Mutating a minibinder against the GspC N-terminal domain-containing protein

The target is a bacterial type II secretion system protein GspC N-terminal domain-containing protein.

Target sequence: MSNHKIFALNKRGWILIYIAFTLFAYVSISYGAGRLMAWPKKDGTTQAIDASLKSYEIRKGKIFIAREILPRRSGVEERQVGPRPSKGENISLNLFPDVTHEVKINSVKNYADGSMVISGKLKDHKNSTVVMTMGKEGFLMTVQDMNRGMLYRVRGNSIDGSGSVTEIDMRKMPPVIR

Starting binder sequence: DDDEIKKILKEVQKIFKKDGIKLTPREIIVNDDDDDINQIVFIFIDDDGIYEALIQRYNDDDGDVNYRLWIFIFDLD

The structures and binding outcomes here are all predictions, with no experimental measurements behind them.

1. Q: What does Ile29Met, in the binder's first strand, do?

A: The variant is predicted to bind worse than its parent, the starting design. Methionine keeps isoleucine's contacts with target Ser119 and Val131 and adds Val117, but binder Asn31 loses its hydrogen bond to target Thr129. A branched side chain may support this strand better.

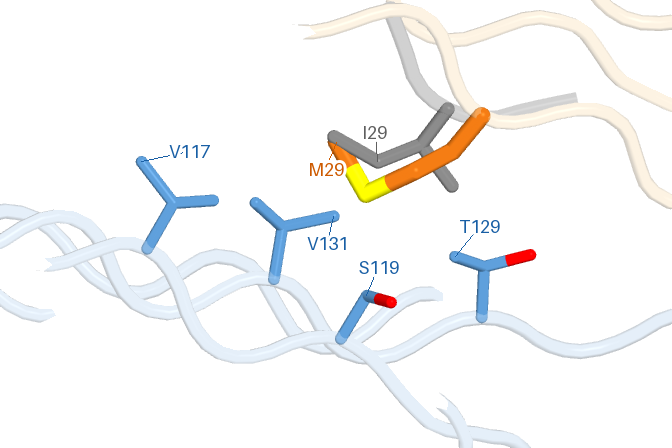
Ile29Met, with the old side chain gray, the new one orange, and target Val117, Ser119, Thr129 and Val131 blue. The close-ups each come from a single predicted structure, whose polar contacts are dashed; the text follows the consensus of the predictions, so the two can differ.

2. Q: How does Ile29Val fare at the same position?

A: It is predicted to be neutral and is not kept. Valine still rests against target Ser119 and Val131, suggesting that a smaller branched hydrophobic residue can do the same job.

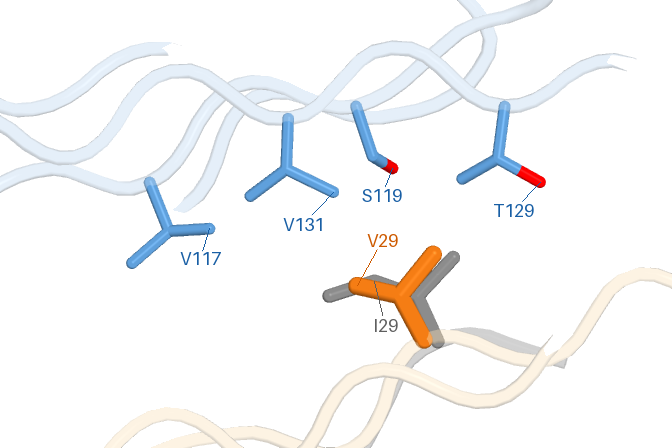
Ile29Val with target Val117, Ser119, Thr129 and Val131.

3. Q: What follows from Asn31Leu, further along the first strand?

A: Predicted affinity falls sharply. Leucine touches target Thr129 but cannot replace asparagine's hydrogen bond to it, and binder Asn38 and Gln39 lose their hydrogen bonds to target Asn127. This corner seems to depend on a polar network.

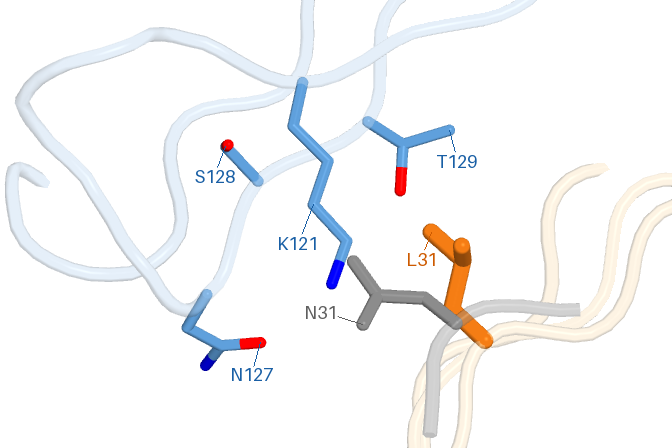
Asn31Leu with target Lys121, Asn127, Ser128 and Thr129.

4. Q: Does Leu69Trp, in the fourth strand, change the ranking?

A: It ranks about level, so the parent stays. Leucine only grazes target Pro175, whereas tryptophan lies against target Ile177 and forms a backbone-to-backbone hydrogen bond with Val176. Binder Asn38 and Gln39 lose hydrogen bonds to target Asn127, perhaps offsetting the gain.

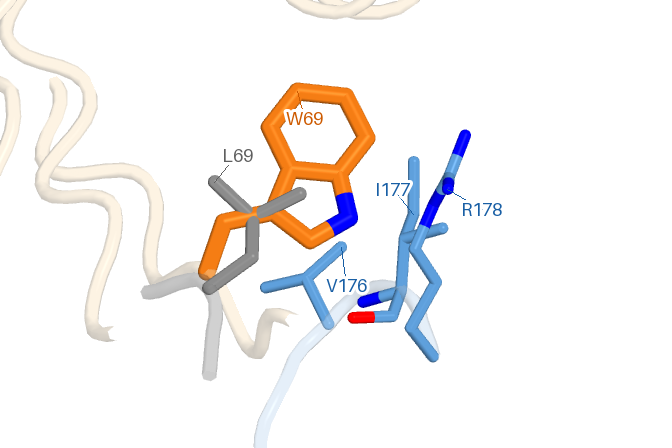
Leu69Trp with target Val176, Ile177 and Arg178.

5. Q: What happens when Ile29Lys adds a positive charge to the first strand?

A: The variant ranks far lower. Lysine keeps the contact with target Ser119 and hydrogen-bonds to Ser107, but leaves Val131 and sits near target Lys109. Charge repulsion and lost hydrophobic packing probably both contribute.

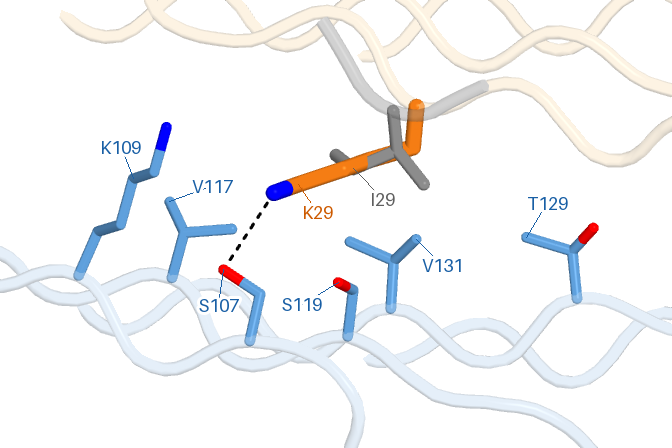
Ile29Lys with target Ser107, Lys109, Ser119 and Val131.

6. Q: How does Ile43His, in the second strand, compare with the parent?

A: It is inferior by the score. Isoleucine spans target Val117, Val131 and Thr133, while histidine meets only Thr133. Its new hydrogen bond there apparently does not repay the loss of both valines.

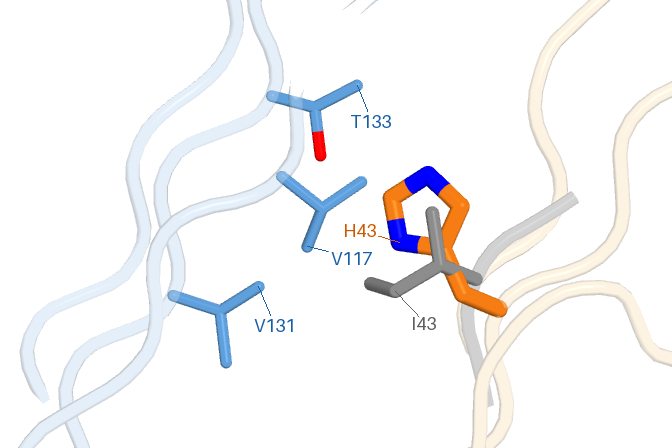
Ile43His with target Val117, Val131 and Thr133.

7. Q: What is the effect of Arg26Val in the first strand?

A: This mutation is predicted to be deleterious. Packing and a backbone hydrogen bond with target Tyr111 survive, but arginine's salt bridge to target Asp113 and hydrogen bond to Ser115 disappear. The long, charged side chain therefore appears to matter.

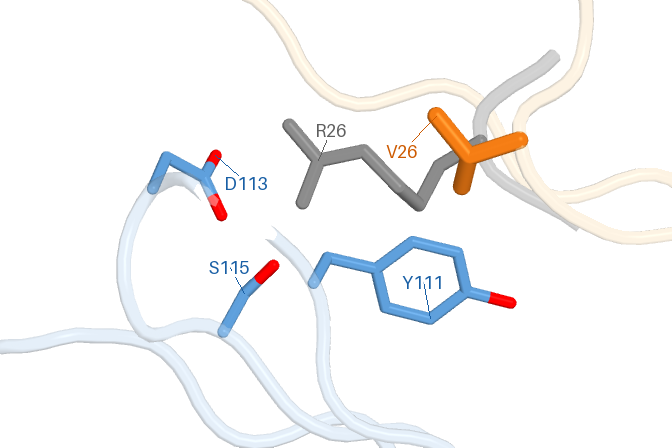
Arg26Val with target Tyr111, Asp113 and Ser115.

8. Q: What happens when Ile29Asp adds a negative charge to the first strand?

A: Predicted affinity falls steeply. The binder can no longer be placed reliably, so there are no new contacts to compare. Together with Ile29Lys, this suggests that neither charge suits the spot over target Ser119 and Val131.

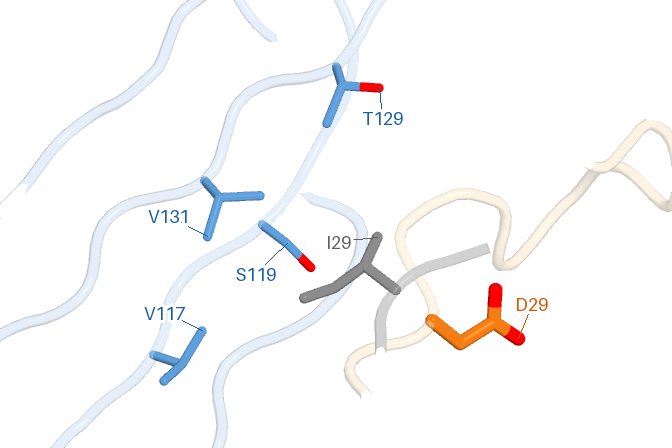
Ile29Asp with target Val117, Ser119, Thr129 and Val131.

9. Q: What does Phe74Trp do in the fourth strand?

A: The variant is predicted to bind better and becomes the parent. Phenylalanine contacts target Phe139, Leu140 and Arg155; tryptophan keeps the last two, adds Glu137 and Gly138, and hydrogen-bonds to the Gly156 backbone. The broader ring and its NH donor plausibly explain the gain, though hydrogen bonds also shift elsewhere.

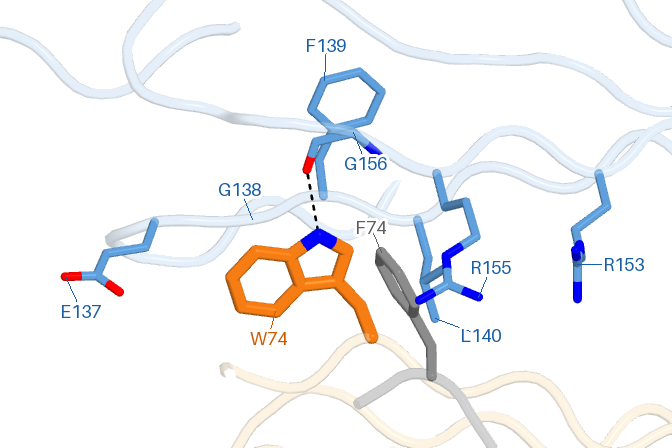
Phe74Trp with target Glu137, Gly138, Phe139, Leu140, Arg155 and Gly156.

10. Q: How does Glu52Trp, in the third strand, fare?

A: It ranks far below the new parent. Glutamate hydrogen-bonds to target Thr133 and lies against Leu140, while the variant yields no trustworthy model of the complex. Tryptophan may be too bulky for this central site.

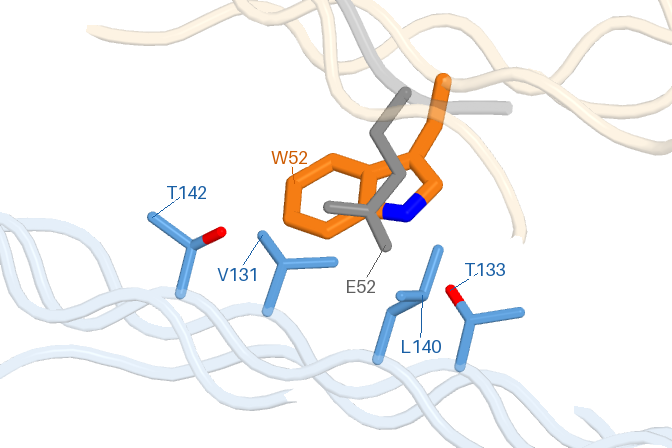
Glu52Trp with target Val131, Thr133, Leu140 and Thr142.

11. Q: What does Leu69Trp do now that the parent carries Phe74Trp?

A: Here it is predicted to bind worse. Tryptophan again touches target Ile177 and bonds to the Val176 backbone, but this parent's leucine already packs against both, perhaps leaving less to gain. Binder Asp33 also loses its salt bridge to target Lys121. A mutation's effect can depend on its background.

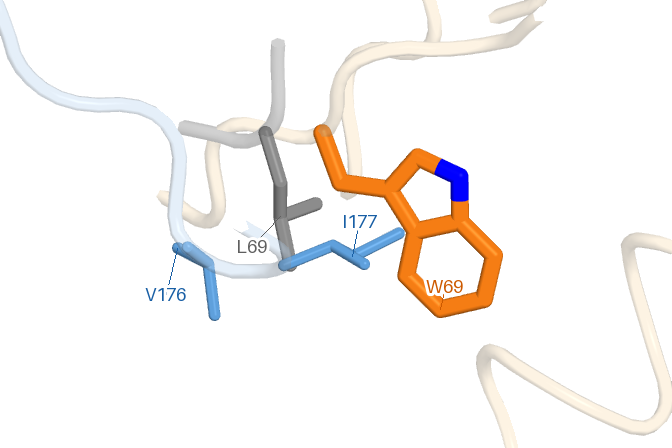
Leu69Trp with target Val176 and Ile177.

12. Q: What comes of Glu52His in the third strand?

A: Predicted affinity rises, and the mutation joins Phe74Trp in the parent. Histidine retains glutamate's links to target Thr133 and Leu140, adds a hydrogen bond to Thr142, and nestles against Val131 and Met141. A compact polar ring seems to suit this mix of hydroxyl and hydrophobic groups.

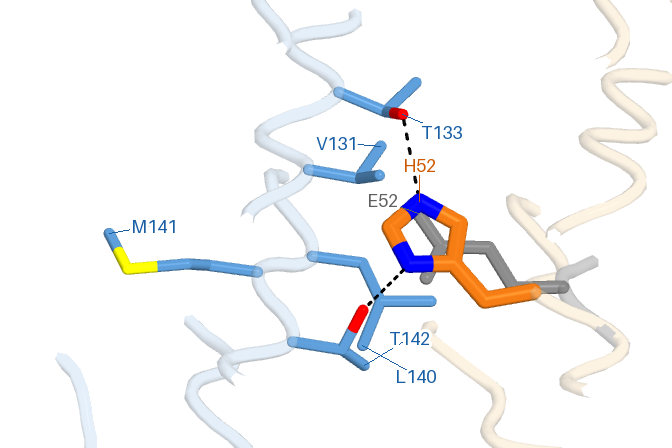
Glu52His with target Val131, Thr133, Leu140, Met141 and Thr142.

13. Q: How does Ile43Val, in the second strand, rank?

A: It ranks about the same and is not adopted. Valine keeps the contact with target Val117 and trades Val131 for Thr133. Unlike histidine, it remains branched and hydrophobic, which may be why it is tolerated.

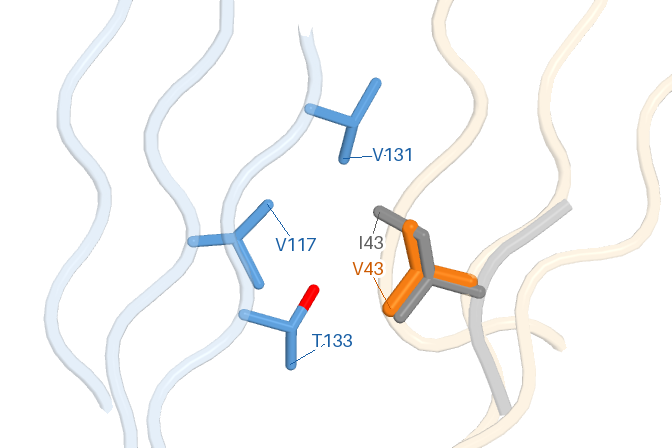
Ile43Val with target Val117, Val131 and Thr133.

14. Q: What is the effect of Glu11Tyr in the binder's first helix?

A: Predicted affinity hardly moves, and the parent is unchanged. Glutamate just brushes target Arg178, while tyrosine leans on Ile177. Binder His52 meanwhile loses packing against target Thr142, so small gains and losses may cancel.

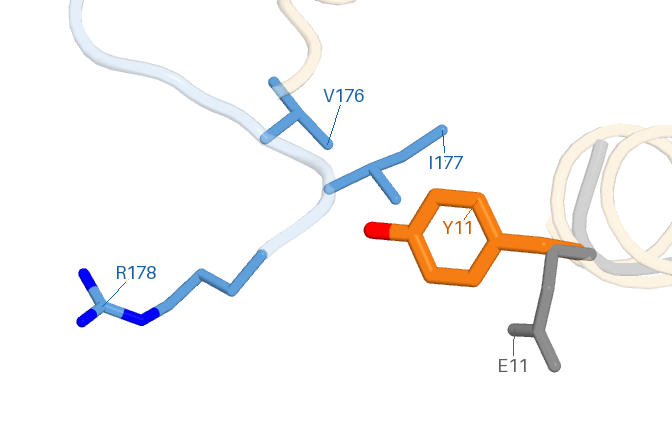
Glu11Tyr with target Val176, Ile177 and Arg178.

15. Q: What does Tyr58Pro do in the third strand?

A: It is predicted to be strongly deleterious, and no dependable binding arrangement emerges. Tyrosine makes only slight contact with target Pro175, so the likelier cause is damage to the binder's own sheet, since proline restricts the backbone and lacks an amide hydrogen.

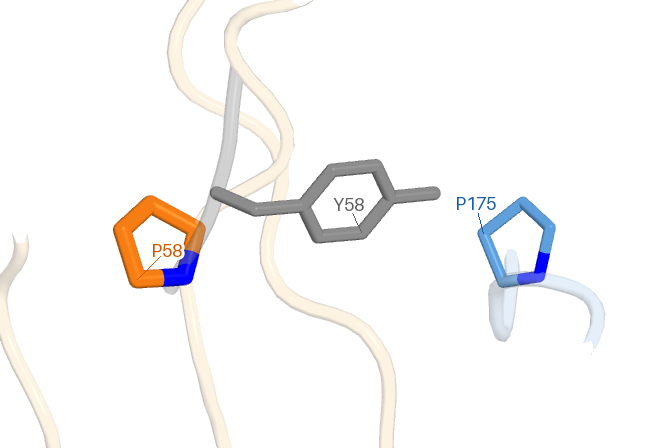
Tyr58Pro, overlaid on the parent's pose, with target Pro175.

16. Q: How does Leu69Pro fare in the fourth strand?

A: The variant is far inferior by the score. Leucine only skims target Val176 in this parent, and with proline the binder's placement becomes uncertain. Proline may distort the strand and prevent the backbone pairing that tryptophan allows.

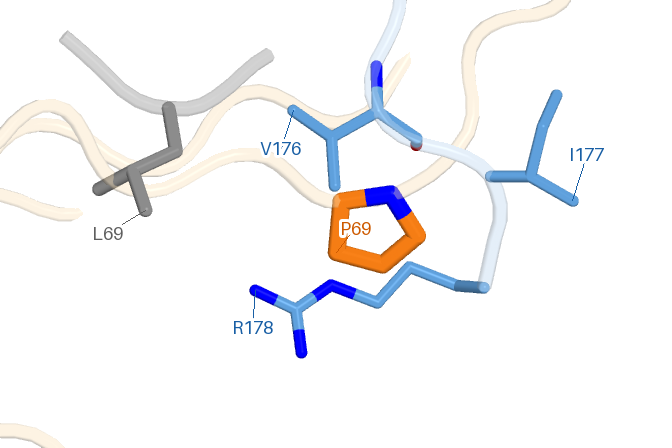
Leu69Pro, overlaid on the parent's pose, with target Val176, Ile177 and Arg178.

17. Q: What follows from Asp1Met at the binder's N-terminus?

A: It ranks higher and is carried forward. Neither residue touches the target consistently, so direct contacts do not explain the result. Among shifts elsewhere, binder Asp33 regains its salt bridge to target Lys121, but the connection to the mutation is unclear.

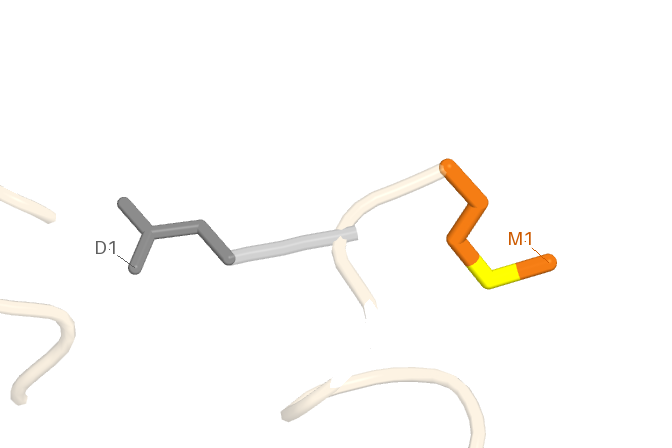
Asp1Met, with the old binder overlaid on the new pose and no target residue near enough to draw.

18. Q: What does Ile45Asn do in the second strand?

A: Predicted affinity falls. Isoleucine sits against target Thr133, whereas asparagine scarcely reaches it or Ser115, and binder Arg26 loses its backbone hydrogen bond to target Tyr111. Hydrophobic packing here probably helps seat the sheet.

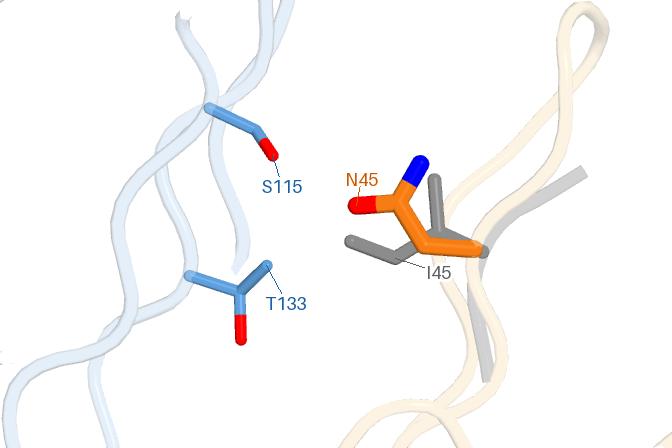
Ile45Asn with target Ser115 and Thr133.

The best design carries Asp1Met/Glu52His/Phe74Trp. It is predicted to bind far better than the start, and its interface is modelled with confidence.

Final binder sequence: MDDEIKKILKEVQKIFKKDGIKLTPREIIVNDDDDDINQIVFIFIDDDGIYHALIQRYNDDDGDVNYRLWIFIWDLD

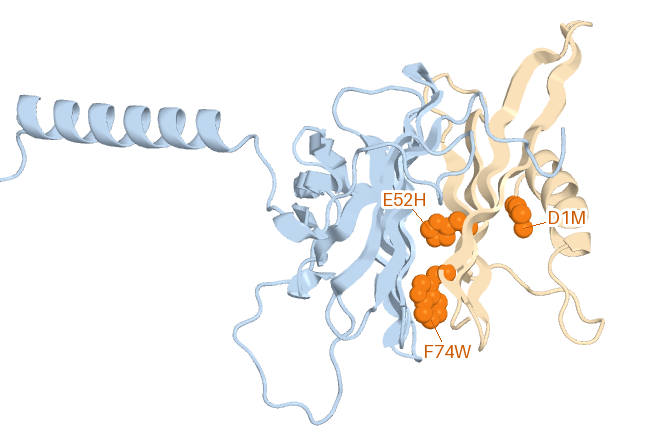
The final complex, with the target pale blue, the binder pale orange and the Asp1Met/Glu52His/Phe74Trp side chains as orange spheres.

The predictions favor a binder sheet that covers target Val117, Val131 and Thr133 with branched hydrophobic residues: isoleucine or valine at binder positions 29 and 43, and isoleucine at 45. They also favor rings that both pack and hydrogen-bond, with binder His52 linking target Thr133 and Thr142, and binder Trp74 reaching the backbone of target Gly156. Around this core they prefer polar partners, notably binder Arg26 for target Asp113 and Ser115, and binder Asn31 for target Thr129. Leucine suffices at binder position 69, pairing with target Val176 and Ile177, while binder Met1 is favored for no evident structural reason.

They disfavor charge or methionine at binder position 29, polar replacements at 43 and 45, hydrophobic replacements at 26 and 31, tryptophan's bulk at 52, and proline at strand positions 58 and 69.